# A minibinder against an Armillaria tetratricopeptide repeat protein

The starting design is a 72-residue minibinder that lays its second and third helices across a mostly helical face of the target, a tetratricopeptide repeat-domain-containing protein from Armillaria. Every structure and effect on binding here is a computed estimate, not a measurement.

Target sequence: MENIIINEQFRMAFYFNGDWQRAEYMQYKVLETYKDKFEKNHPKILDALSYLASIYWNQGRWKEAEELQLQVLELRNKVLGEEHPDTLTAMANLTCTYQNQGRWKEAEEVGTASLGIAEQSVRRRTS

Starting design: MDPELRALYEEARRLLREGVDDRLARRNAEIFLESVEAVEARGRLWLIPPLIAFGRFAIERIREKQREARRR

Computed backbone of the complex, before any changes:
Amino acid sequence: MENIIINEQFRMAFYFNGDWQRAEYMQYKVLETYKDKFEKNHPKILDALSYLASIYWNQGRWKEAEELQLQVLELRNKVLGEEHPDTLTAMANLTCTYQNQGRWKEAEEVGTASLGIAEQSVRRRTS
Amino acid sequence: MDPELRALYEEARRLLREGVDDRLARRNAEIFLESVEAVEARGRLWLIPPLIAFGRFAIERIREKQREARRR
């Protein structure tokens, strides 16, 4: 008798009260339900992964957050493109995770990849 | 909207209107603004805490580049 709406409400309440462990538990239930209902790359599955990454982020579990944030970014970039607001949001999240670890080069590279800066620089240099 | 996020959003908008010469600093601020708008439009409230942290970084990078430009 698992109502997805009720599980999402509990997750939200735990998340915003700082109960990261209970939020994580509820988020696994939400994710399992969405995986049963939707295909692997469905927006609701990507949002569920994003939510889990944010739970990890708040716990300081940077490597676990990064792993999920990379999956979300790669899939949104492939499906929606580099300039789509949802792709840009995934870039911001990954960048922030790198920043909290002091990984400034990786943080900068996320932004560089999103702009095609290398393409513009090569064109100007080769003319 | 979270009051800190709104303040960061308005400050980043202001800095972009004034002009940002550094391409990466400008792009990070643009990503921040669009991300805030997307989070608000889609109701992805779980992203607000990391977005605040990103916004603080984006604004500080612009200010650092402005200080560097004045050294001339």

Binder helix 2 runs over target P85, L88, T89 and A92, while helix 3 stretches from target Y15 past W57 to W104. Between them, binder R42 and R44 form salt bridges with target D86, and R44 also with D47. Each trial makes replacements in the parent, the best design so far, and is compared with it.

## The start of helix 2 and its partners

Trial 1. Binder R27 forms a salt bridge with target E83; in helix 3, L47 grazes target S50, T89 and N93, and L51 grazes A92. What do R27Y, L47M and L51F do?

Prediction: The design ranks far lower. Y27 hydrogen-bonds to target S114, M47 meets N93 and F51 meets T89. These apparently cannot offset losing the salt bridge and binder S35's hydrogen bond to the target backbone.

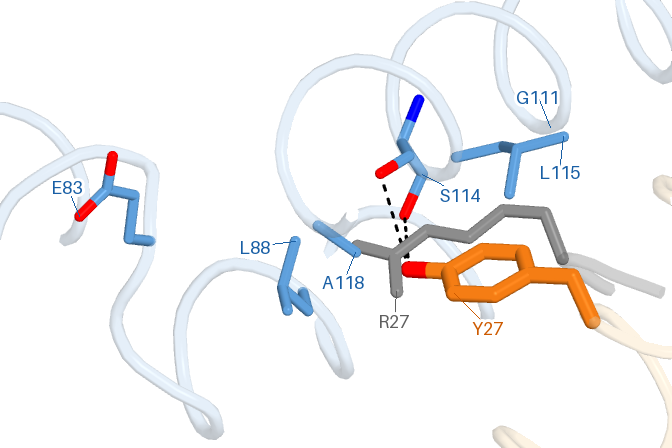
R27Y near target E83, S114 and L115, with the old side chain gray, the new one orange and target residues blue. Throughout, dashed lines are the polar contacts of just the one model drawn; the description keeps to bonds found in a majority of the models.

Trial 2. What if R27G removes the side chain facing target E83, while A53L enlarges a helix 3 residue resting on target W57?

Prediction: Binding is greatly diminished. L53 touches target W57 and N93, but the binder sits differently. Glycine offers no charge and tends to destabilize helices, which may contribute.

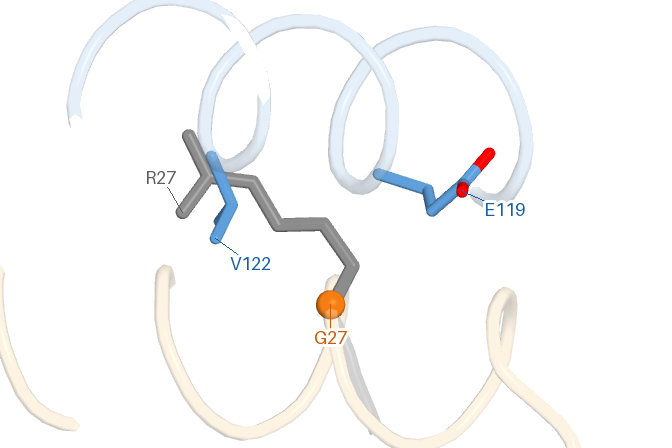
R27G near target E119 and V122, with the old binder superimposed on the new pose.

Trial 3. Binder L24 lies against target E108. How does L24M fare alongside R27V, at the position paired with E83?

Prediction: This is a much poorer predicted binder. The pose changes, and neither new residue keeps a consistent contact. Losing the salt bridge is a plausible cause shared with the earlier trials.

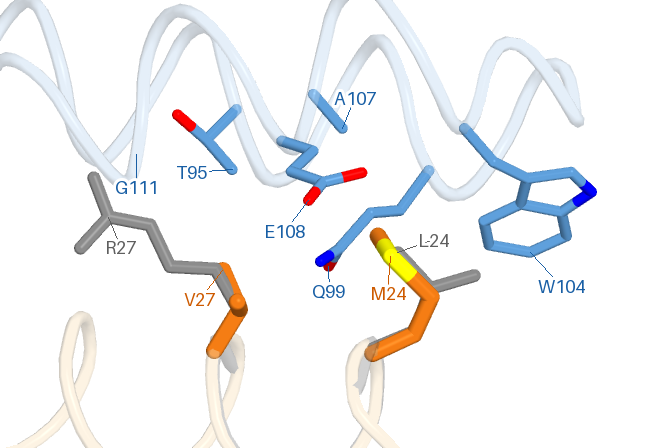
L24M and R27V near target W104, E108 and G111, with the old binder superimposed on the new pose.

## The face of helix 3

Trial 4. Binder P50 and A53 both rest on target W57. What follows from P50V and A53H?

Prediction: The pair is predicted to be very damaging. V50 finds no lasting partner, H53 only brushes target C96, and the binder shifts away from F16 and P85. These side chains may fit poorly against the tryptophan.

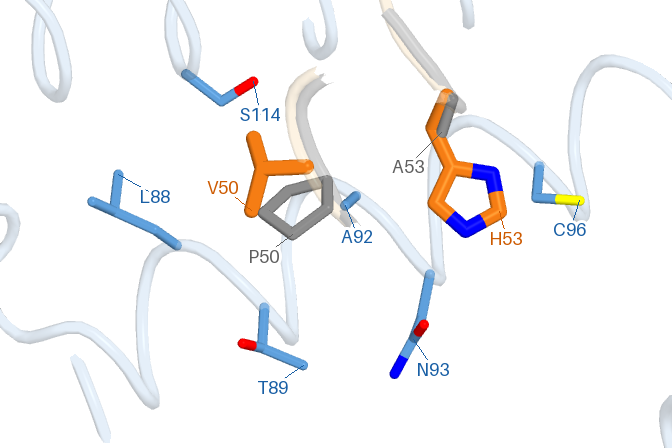
P50V and A53H near target A92, N93 and C96, with the old binder superimposed on the new pose.

Trial 5. Binder L47 and L51 only skim the target, around N93 and A92 respectively. What about L47I with L51A?

Prediction: Predicted binding is sharply reduced. I47 meets target T89, A51 has no stable contact, and binder S35 loses its hydrogen bond. Perhaps the leucines support the binder's own helix packing.

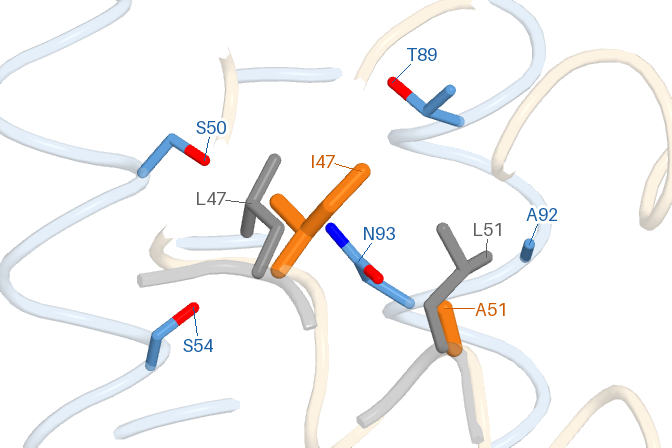
L47I and L51A near target T89, A92 and N93.

## Both helices around target P85 to T89

Trial 6. Binder A38 sits on target P85, and W46 nestles among Y15, D47, S50 and Y51. What happens with A38L and W46L?

Prediction: The design ranks much lower, and no reliable pose emerges. Leucine could crowd P85 at one position or be a poor substitute for the aromatic ring at the other.

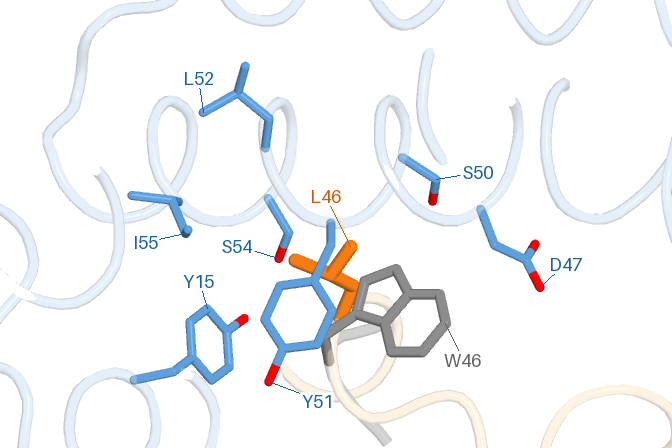
W46L near target Y15, S50 and Y51, with the variant superimposed on the earlier pose.

Trial 7. Binder E34 touches target L88, L47 skims T89, and F57 lies on Q99 and W104. How do E34L, L47F and F57M fare?

Prediction: They greatly diminish predicted binding. The binder's placement becomes uncertain, so contacts cannot explain the result.

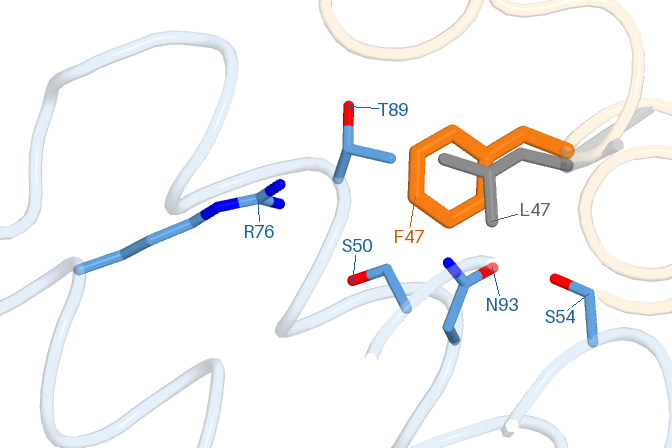
L47F near target S50, T89 and N93.

Trial 8. Binder L24 meets target E108, S35 hydrogen-bonds to the backbone of L88, and P50 meets W57. What comes of L24I, S35A and P50Q?

Prediction: This is a far poorer predicted binder, without a dependable pose. Alanine lacks serine's hydroxyl, one possible cause.

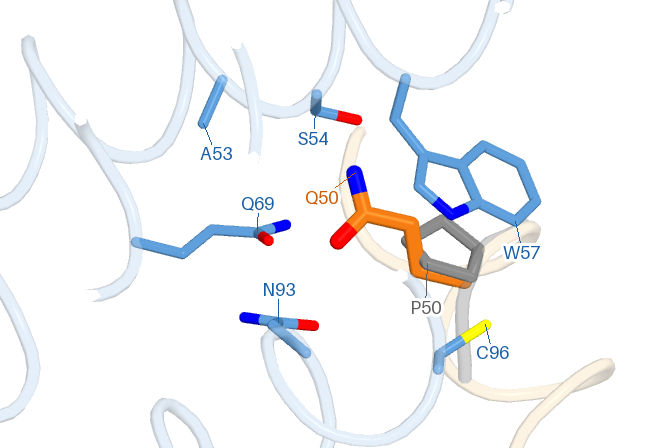
P50Q near target S54 and W57, with the variant superimposed on the earlier pose.

Trial 9. Binder S35 also touches target T89, and R42 pairs with D86. What do S35G and R42K do?

Prediction: The design ranks far lower and cannot be placed with confidence. Lysine keeps the charge but not arginine's geometry, and glycine removes the hydroxyl; either could matter.

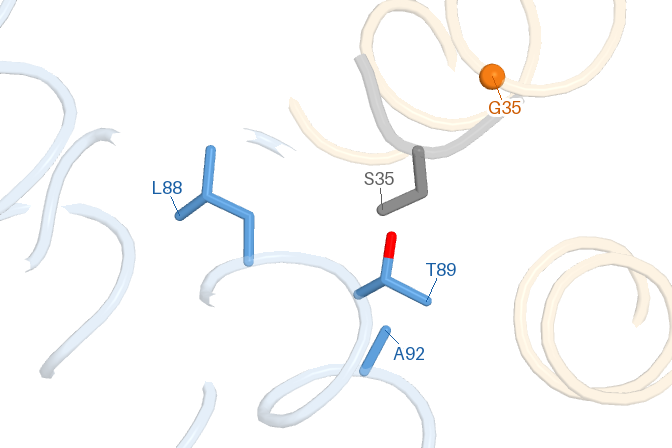
S35G near target L88, T89 and A92.

Trial 10. Binder R23 brushes target L115, and E34 leans on L88. What is the effect of R23D and E34D?

Prediction: Predicted binding is reduced. Both aspartates keep those contacts, while binder F57 loses target W104. Added negative charge may be unwelcome on this acidic surface, and aspartate suits helices poorly.

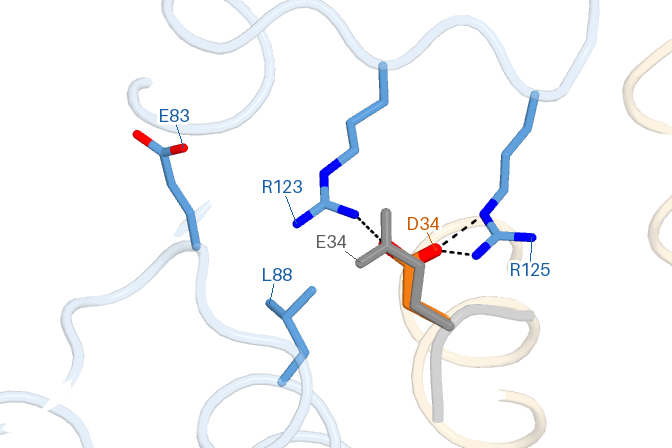
E34D near target E83 and L88.

## Around target S54, W57 and C96

Trial 11. Binder L24, E34 and P50 touch target E108, L88 and W57, respectively. How do L24I, E34R and P50Q fare together?

Prediction: The design ranks higher and becomes the parent. All keep their partners, and Q50 adds a hydrogen bond to target S54. Binder R27 gains the backbone of G111 and I31 reaches M91, although W46 loses D47 and S50. The new bonds and more positive charge may help, but no replacement is isolated. Trial 8 also contained L24I and P50Q, so the difference lies with S35A, E34R or both.

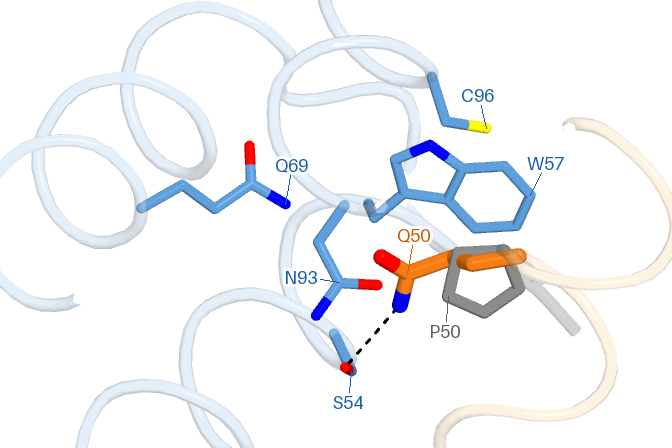
P50Q near target S54, W57 and N93.

Trial 12. In this parent, binder W46 touches target Y15 and Y51, while A53 grazes W57, C96 and Q99. What about W46F with A53Q?

Prediction: The pair is predicted to boost binding and is carried forward. F46 keeps the backbone hydrogen bond to target Y15 and contacts Y15, S50, Y51 and S54. Q53 hydrogen-bonds to Q99, N100 and the backbone of C96. The smaller ring may seat better, and glutamine reaches polar groups that alanine cannot.

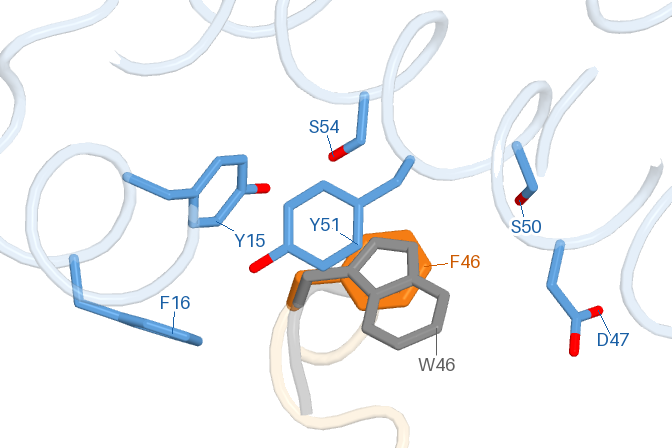
W46F near target Y15, S50, Y51 and S54.

## The aromatic contacts and helix 2

Trial 13. Binder R27 holds target E83 and G111, Q53 bonds to C96, Q99 and N100, and F54 covers A92 and T95. What follows from R27L, Q53Y and F54E?

Prediction: The design ranks much lower. The pose shifts: L27 moves to target E108 and L115, Y53 retains a hydrogen bond only to N100, and E54 makes glancing contacts. Lost polar bonds and a charge replacing nonpolar packing probably contribute.

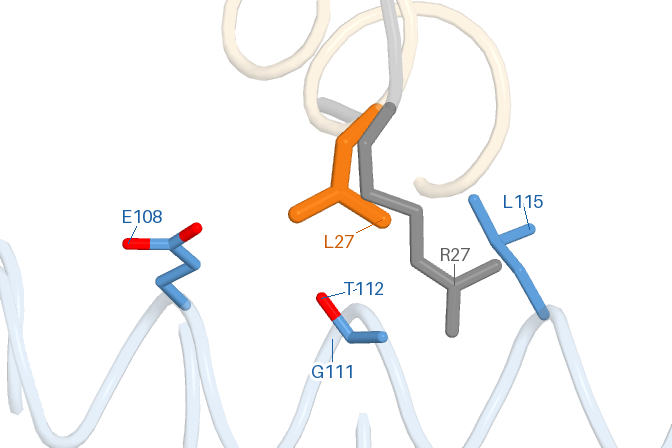
R27L near target E108, G111 and L115, with the old binder superimposed on the new pose.

Trial 14. Binder R23 skims target L115, A38 sits on P85, and F46 lies by Y15 and Y51. What do R23Y, A38P and F46Y do?

Prediction: Predicted binding is greatly reduced, with no trustworthy pose. Proline could disrupt helix 2, so the result says little about tyrosine at 46.

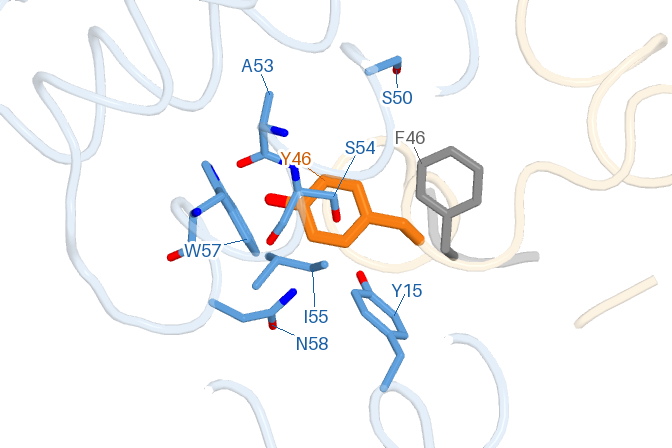
F46Y near target Y15, S50 and S54, with the variant superimposed on the earlier pose.

Trial 15. Binder R34 rests on target L88, and F54 on A92 and T95. How do R34E and F54K fare?

Prediction: They are predicted to be highly damaging. E34 has no persistent contact, K54 keeps only target A92, and binder R27 loses its salt bridge. As in trial 13, charge seems a poor substitute for the ring, though restoring the acid at 34 may also count.

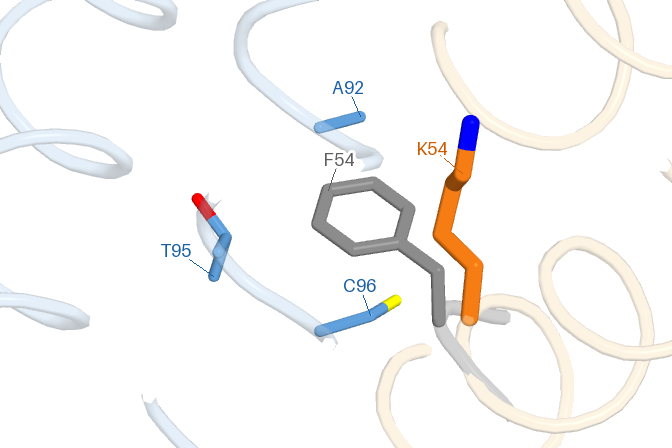
F54K near target A92, T95 and C96.

Trial 16. Binder S35 bonds to the backbone of target L88 and T89, and L45 touches F16. What happens with S35L and L45I?

Prediction: The result is a much poorer predicted binder. I45 keeps target F16, and binder R34 gains a salt bridge to E83, but L35 touches L88 and T89 without hydrogen bonding. The missing hydroxyl again looks relevant.

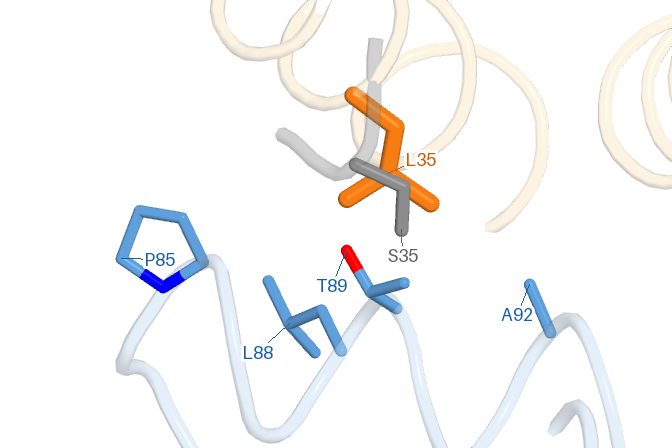
S35L near target L88, T89 and A92.

Trial 17. Binder I31 contacts target L88, M91 and G111, Q53 bonds around C96, and F54 covers A92 and T95. What about I31L, Q53G and F54L?

Prediction: The design ranks lower. The leucines preserve much of the packing, but G53 merely brushes target C96, and binder R27 loses E83. The missing polar contacts are a likely cost.

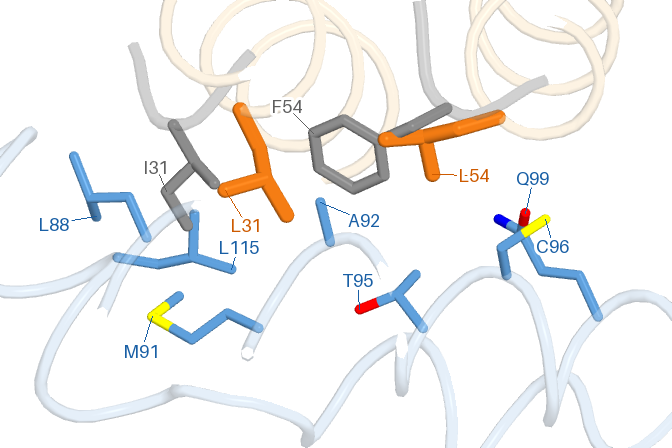
I31L and F54L near target L88, M91, A92 and T95.

## The whole interface

The best design comes from trial 12 and carries L24I, E34R, W46F, P50Q and A53Q. It ranks far higher than the start, with a confidently modelled interface.

Final design: MDPELRALYEEARRLLREGVDDRIARRNAEIFLRSVEAVEARGRLFLIPQLIQFGRFAIERIREKQREARRR

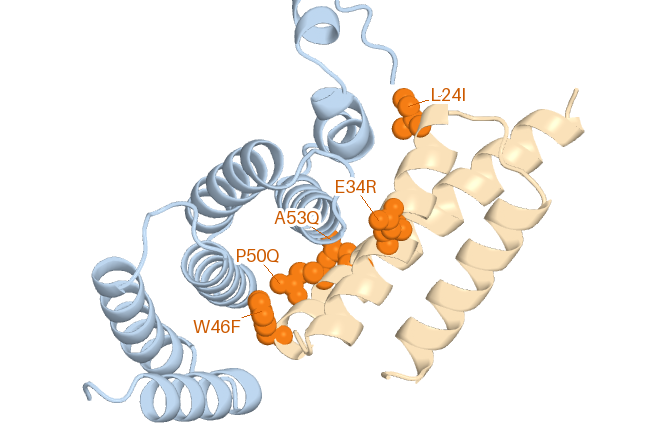
The final complex, target pale blue and binder pale orange, with side chains that differ from the start as orange spheres.

What does this target want? Replacements always came in groups, so preferences at single positions are inferences. The predictions favor arginines facing its acids: binder R27 at E83, R42 and R44 at D86 and D47, and R61 at E108. On helix 2 they favor nonpolar I31 against target L88 and M91, a small hydroxyl at 35 for the backbone of L88 and T89, and alanine at 38 against P85.

On helix 3 they favor phenylalanines at 46, beside target Y15 and Y51, and at 54, over A92 and T95. Glutamines at 50 and 53 supply hydrogen bonds to target S54 and to C96, Q99 and N100. The predictions argue against removing R27 or S35, placing charge at 54, adding acid to helix 2, or disturbing L47 and L51 despite their faint target contacts.